The target is the molybdopterin synthase sulfur carrier subunit from Burkholderia.

Target sequence: MTITVQIPTIMRSLTRDQKYVETDGQTVIEAIAHLERTYPGLQRRLVQSGQLHRFVNIYVNDDDIRFNGGLSARLRDGDTITILPAVAGG

Starting minibinder: SLAEEVEKVIEKLAKIAEKYKGSPRVRRIIRNFKRGGVEEVISSGEMTAEEIVEEFKDFFEDEQ

Predicted starting complex, target first:
Amino acid sequence: MTITVQIPTIMRSLTRDQKYVETDGQTVIEAIAHLERTYPGLQRRLVQSGQLHRFVNIYVNDDDIRFNGGLSARLRDGDTITILPAVAGG
Amino acid sequence: SLAEEVEKVIEKLAKIAEKYKGSPRVRRIIRNFKRGGVEEVISSGEMTAEEIVEEFKDFFEDEQ
Repeated sequence: MTITVQIPTIMRSLTRDQKYVETDGQTVIEAIAHLERTYPGLQRRLVQSGQLHRFVNIYVNDDDIRFNGGLSARLRDGDTITILPAVAGG
Repeated sequence: SLAEEVEKVIEKLAKIAEKYKGSPRVRRIIRNFKRGGVEEVISSGEMTAEEIVEEFKDFFEDEQ
């Protein structure tokens, strides 16, 4: 299973300056945990107290996970996770 | 002032979103930018106004 993660500019120092990185996992939270093993520091930027960090939005194939299971949103082979600042509502 | 910074960010993001409005991906991700969300991120010190705009510019550059 291969999941692509698009890393925002402000976090790229944590991913060796890569905009796109690969991970695996059956849910968003699992994929973040797997990425953390390769790129320490990512999880604390994305998850706070078991919940999505307040100032971050995460999308799976352009669907906001807040409306689709949150960090438990399920992933499929070839999915893309996009991380962006939380400045849009709805 | 904070209010002026927030307004400038909203203006810049709206222009970017208009430039790429034909993209289904853009429409799904950025249905509308919220003044309150921008204000909260900036006032918290989490990101500067320039960083917010740059993140969305970078995101949209992959749209073709």

Every structure and outcome here is a computed prediction, and none rests on a binding measurement.

## Design 1: positions 37 and 46

In the starting binder, G37 grazes target A86 and V87, and E46 rests on target F55. What follows from swapping G to A at position 37 and E to F at position 46?

The pair is predicted to strengthen binding, so this design becomes the reference, the best so far and the base for further swaps. A37 packs against target V87, and F46 against target H53, F55 and V56. Added nonpolar contact is a likely reason, though neither swap is tested alone.

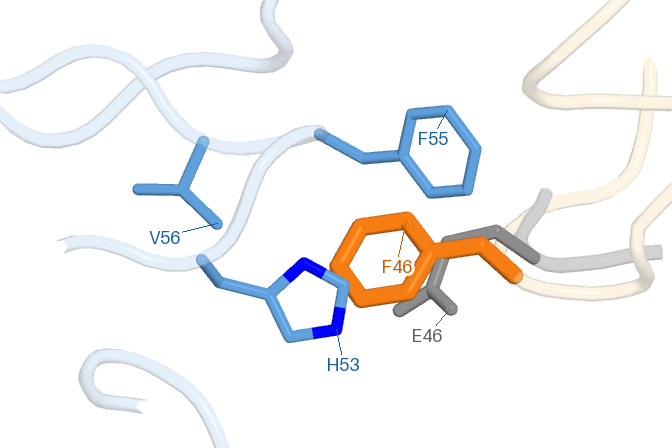
E to F at position 46, with the old side chain gray, the new one orange, and target H53, F55 and V56 blue. Throughout, dashed lines are the polar contacts of just the one model drawn; the text goes by what most predictions agree on, which may be fewer bonds.

## Design 2: position 25

Binder R25, in helix 2, lies against target D62 and forms a salt bridge with it. How does R to F at position 25 fare?

Predicted binding is essentially unchanged, and the reference stays. The ring settles against target Y59 and D62, which may make up for the lost charge pairing.

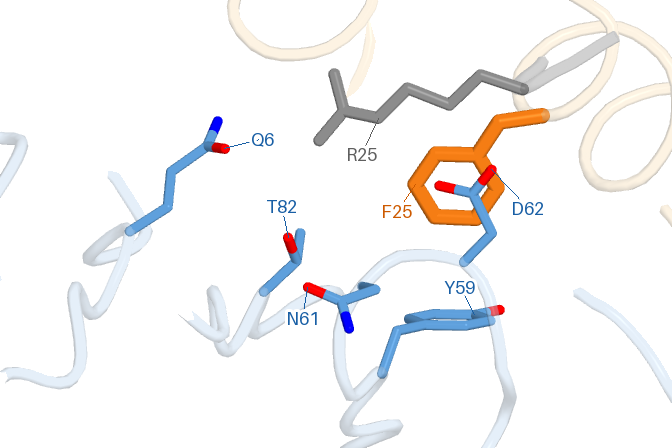
R to F at position 25, near target Q6, Y59, D62 and T82.

## Design 3: position 25

What if the same arginine, paired with target D62, gives way to a small polar residue, R to T at position 25?

This swap is expected to hurt and is dropped. T25 hardly reaches target D62, and binder R28 and I29 stop packing there. Threonine seems too short to offer anything in place of the salt bridge.

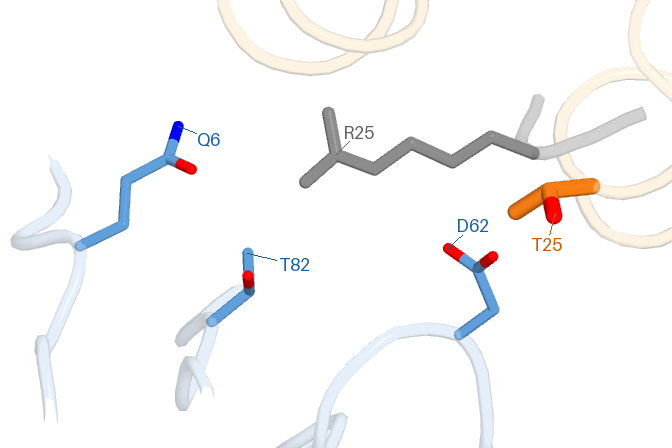
R to T at position 25, with target Q6, D62 and T82.

## Design 4: positions 41 and 56

Binder V41, in helix 3, touches target F55 and V87, while F56, in helix 4, covers target L84, P85 and V87. What comes of V to I at position 41 with F to L at position 56?

Together they are predicted to weaken binding, so the reference holds. I41 meets target F55 and A86, and L56 keeps the ring's partners. Leucine may fill that nonpolar patch less fully, but the contacts do not single out either swap.

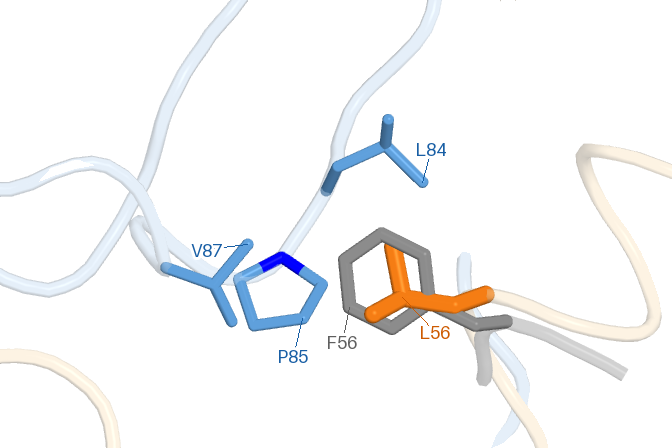
F to L at position 56, with target L84, P85 and V87.

## Design 5: position 59

Binder F59, in helix 4, leans on target T82 and L84. What does F to E at position 59 do?

It is predicted to weaken binding greatly and is discarded. No reliable bound arrangement emerges, so there are no new contacts to read. One possible cause is the cost of burying a negative charge beside target L84.

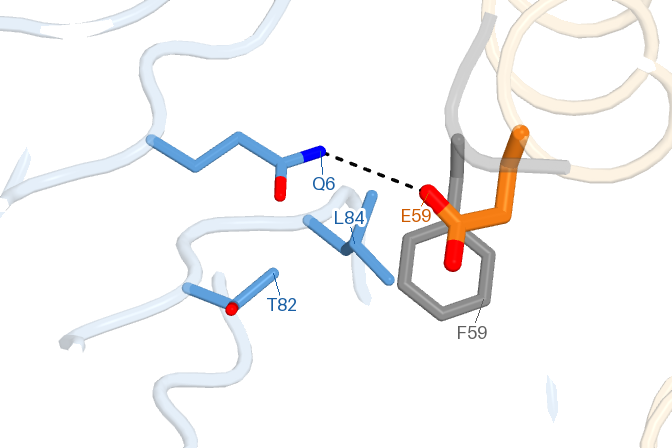
F to E at position 59, near target Q6, T82 and L84.

## Design 6: positions 41 and 59

Binder V41 contacts target F55 and V87, and F59 contacts target T82 and L84. How does V to I at position 41 combine with F to A at position 59?

The combination is expected to help, and both swaps enter the reference. I41 sits against target F55, and the backbone of A59 hydrogen-bonds to target Q6. Binder R25 also bonds to Q6, and binder E61 gains a salt bridge with target K19. A smaller residue at 59 may let the helix settle closer, although the credit cannot be divided.

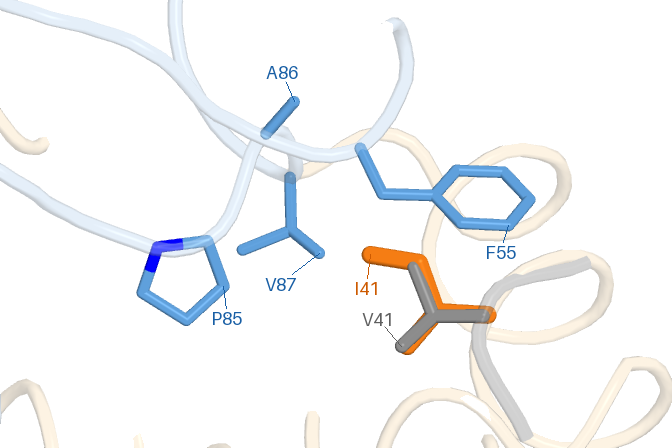
V to I at position 41, with target F55, P85, A86 and V87.

## Design 7: position 57

Binder K57, in helix 4, has no lasting contact with the target. Does K to E at position 57 matter?

The charge reversal is predicted to weaken binding, so lysine stays. E57 has no steady partner either, yet backbone hydrogen bonds from binder N32 and K34 to target G89 and V87 disappear. The effect looks indirect, and its cause is unclear.

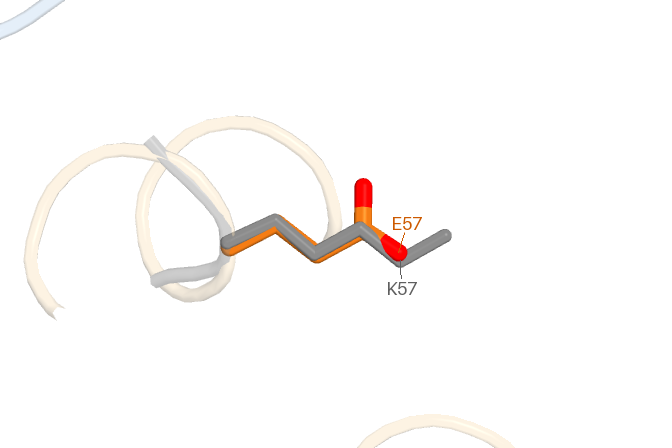
K to E at position 57, with no target residue near enough to draw.

## Design 8: position 37

In the current reference, A37 in helix 3 only brushes target A86 and V87. What happens with A to L at position 37?

This swap is expected to hurt badly and is not kept. L37 reaches target F55, A86 and V87, but the binder shifts, and its R25 loses hold of target Q6 and D62. The larger side chain probably acts as a wedge, gaining local contact at the expense of the overall fit.

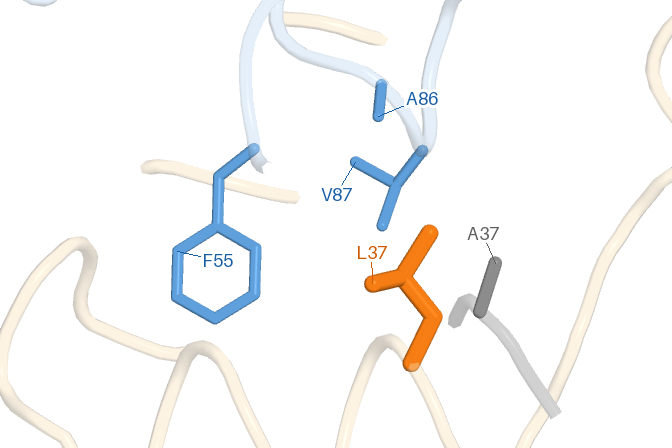
A to L at position 37, beside target F55, A86 and V87.

## Design 9: positions 25 and 59

Binder R25 hydrogen-bonds to target Q6 and T82 and pairs with target D62, while the A59 backbone bonds to Q6. What is the effect of R to H at position 25 plus A to T at position 59?

The swaps are predicted to weaken binding, and neither is retained. T59 keeps the backbone bond and touches target L84, whereas H25 merely rests on target D62. Losing arginine's polar contacts is a plausible cause, though threonine may contribute.

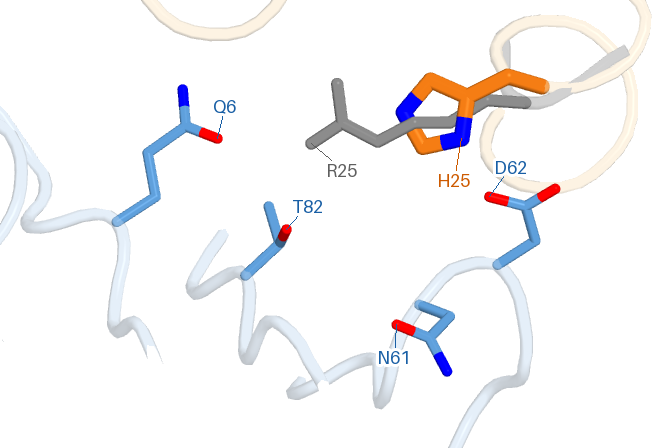
R to H at position 25, with target Q6, N61, D62 and T82.

## Design 10: positions 38 and 46

Binder V38, in helix 3, touches target V87, and loop residue F46 spans target H53, F55 and V56. Where do V to W at position 38 and F to M at position 46 lead?

They are expected to hurt severely, leaving the reference unchanged. W38 contacts target A86 and V87, M46 retains only target F55, and the backbone bonds to target V87 and G89 vanish. Tryptophan may crowd the target's C-terminal tail while methionine covers less surface, and either could be responsible.

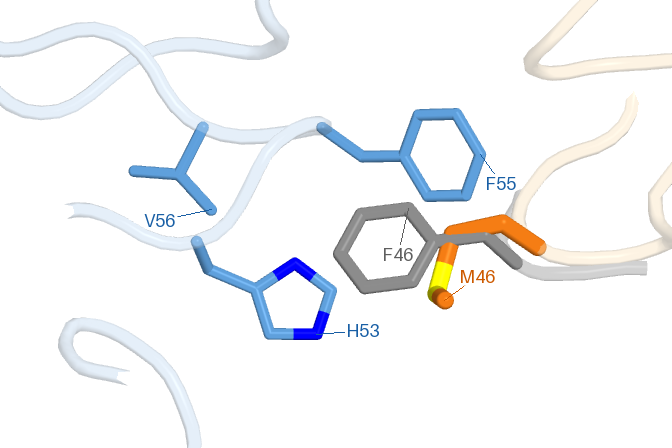
F to M at position 46, with target H53, F55 and V56.

## Design 11: position 58

Binder D58, in helix 4, touches target T9, forms a salt bridge with target R12 and bonds through its backbone to target K19. How does D to Y at position 58 turn out?

Tyrosine is predicted to weaken binding sharply, so aspartate remains. Y58 preserves the T9 and K19 contacts but loses the salt bridge, and backbone bonds to the target's tail also go. A neutral ring is probably a poor substitute for an acid beside this positive patch.

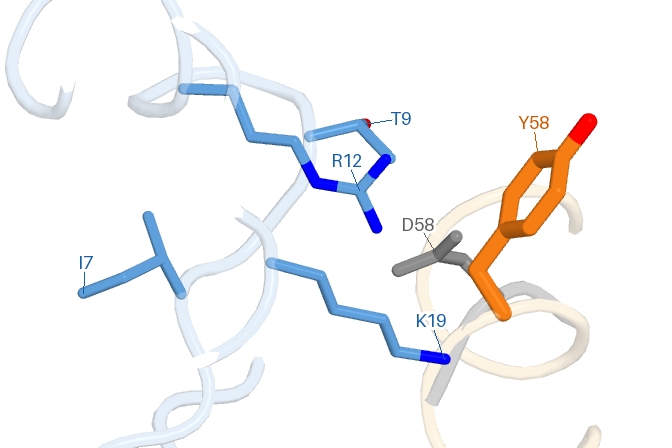
D to Y at position 58, near target T9, R12 and K19.

## Design 12: position 33

Binder F33, in a loop, lies against A88 in the target's tail. What results from F to L at position 33?

This swap is expected to help and joins the reference. L33 only skims target V87 and A88. The backbone bond to target G89 passes from binder N32 to R31, binder A59 meets target L84, and binder R25 loses its salt bridge. The loop may sit more comfortably, but the contacts give no clear explanation.

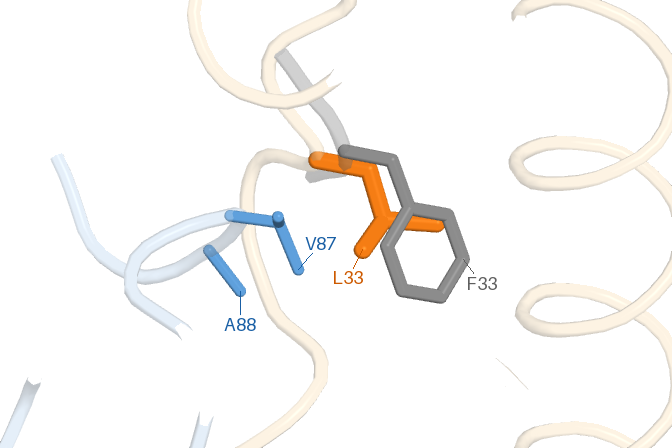
F to L at position 33, with target V87 and A88.

## Design 13: positions 25 and 61

Binder R25 bonds to target Q6 and T82 and touches target D62, while binder E61 pairs with target K19. What about R to M at position 25 with E to N at position 61?

The pair is predicted to weaken binding markedly and is set aside. M25 lies against target Y59 and D62, N61 finds no stable partner, and binder R28 loses its salt bridge to target D62. Removing polar links at separate sites likely adds up, though each swap's share is unknown.

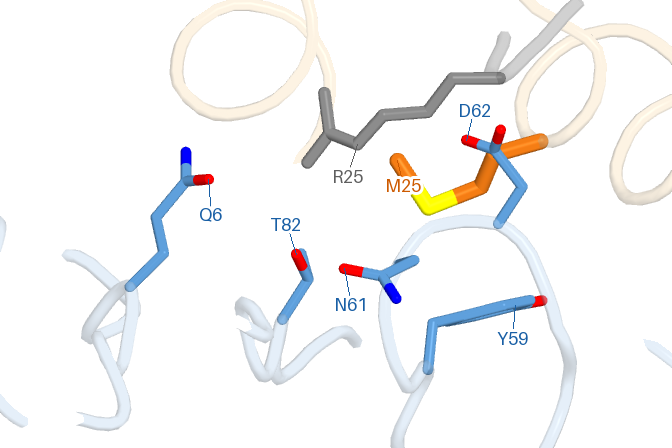
R to M at position 25, near target Q6, Y59, D62 and T82.

## Design 14: positions 55 and 58

Binder E55 nestles among target P8, T9, I10 and P85, hydrogen-bonding to the T9 side chain and the backbone of T9 and I10. Binder D58 pairs with target R12 and K19. What follows from E to F at position 55 and D to E at position 58?

These swaps are expected to hurt a great deal, and both are dropped. The new ring contacts target P8, I10 and I83 through P85 but cannot make glutamate's hydrogen bonds. E58 bonds to target T9 and keeps R12 but releases K19. Extra packing apparently fails to repay the combined polar losses.

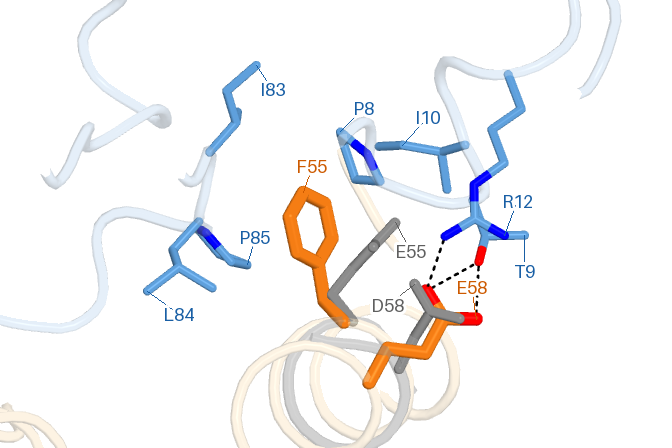
E to F at position 55 and D to E at position 58, with target P8, T9, I10, R12 and P85.

## Design 15: positions 34 and 56

Binder K34 makes a backbone-to-backbone hydrogen bond with target V87, and F56 covers target L84, P85 and V87. How do K to S at position 34 and F to L at position 56 fare?

They are predicted to weaken binding substantially, so the reference stands. S34 keeps the backbone bond, but L56 no longer reaches V87, and binder R25 and R28 lose links to target Q6 and D62, respectively. As in design 4, suspicion falls on the missing ring, although that swap is never isolated.

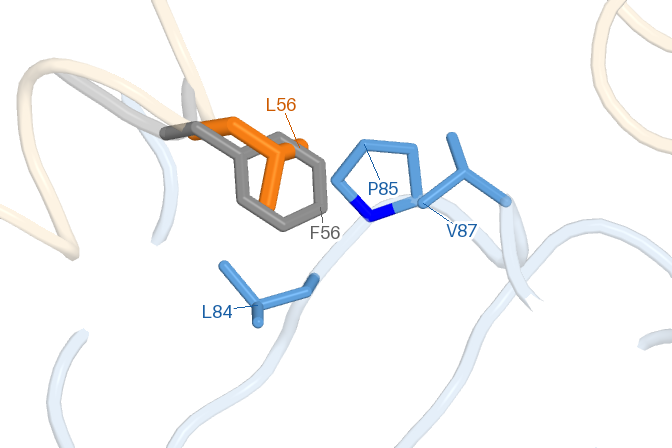
F to L at position 56, beside target L84, P85 and V87.

## Design 16: positions 29 and 62

Binder I29, in helix 2, rests on target Y59. The binder's own D62 forms a salt bridge with target K19 and a hydrogen bond with target Y20. What do I to L at position 29 and D to Y at position 62 bring?

The combination is expected to hurt heavily and is not adopted. L29 touches target Y59, D62 and L84, while binder Y62 lies against target Y20 without the former polar bonds. Losing an acid near K19 is a plausible cause, but leucine may share the blame.

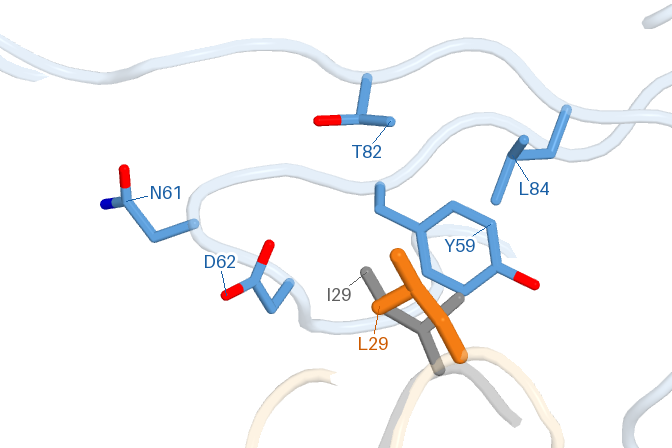
I to L at position 29, with target Y59, D62 and L84.

## What the target wants

Design 12 is the best overall and is predicted to bind far more strongly than the start, with a confidently modelled interface. It carries G to A at position 37, E to F at position 46, V to I at position 41, F to A at position 59 and F to L at position 33.

Final sequence: SLAEEVEKVIEKLAKIAEKYKGSPRVRRIIRNLKRGAVEEIISSGFMTAEEIVEEFKDAFEDEQ

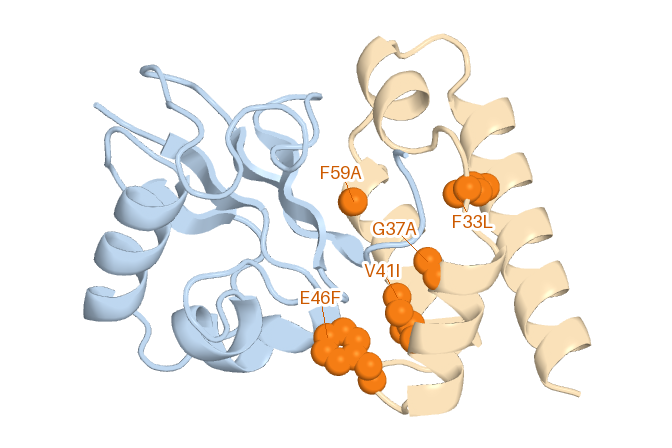
The final complex, with the target pale blue, the binder pale orange and side chains that differ from the start as orange spheres.

The predictions favor a nonpolar center: binder I41 and F46 on target F55, binder V38 on target V87, and binder F56 across target L84, P85 and V87. Alanine suits binder positions 37 and 59, and leucine suits 33, in the loop whose backbone bonds to the target's tail.

Around that center, they favor matched polar groups. Binder E55 bonds to target T9 and I10, and acids at binder positions 58, 61 and 62 face the positive patch of target R12 and K19. Binder R25 reaches target Q6 and T82, although phenylalanine does about as well in an earlier reference, and binder R28 pairs with target D62 and D63. Several of these preferences rest on paired swaps or on modelled contacts alone.

The predictions argue against bulk at binder position 37, glutamate at 57 or 59, and a short side chain at 25. They also disfavor trading interface acids for aromatic rings, most clearly at 58 and, from paired swaps, probably at 55 and 62.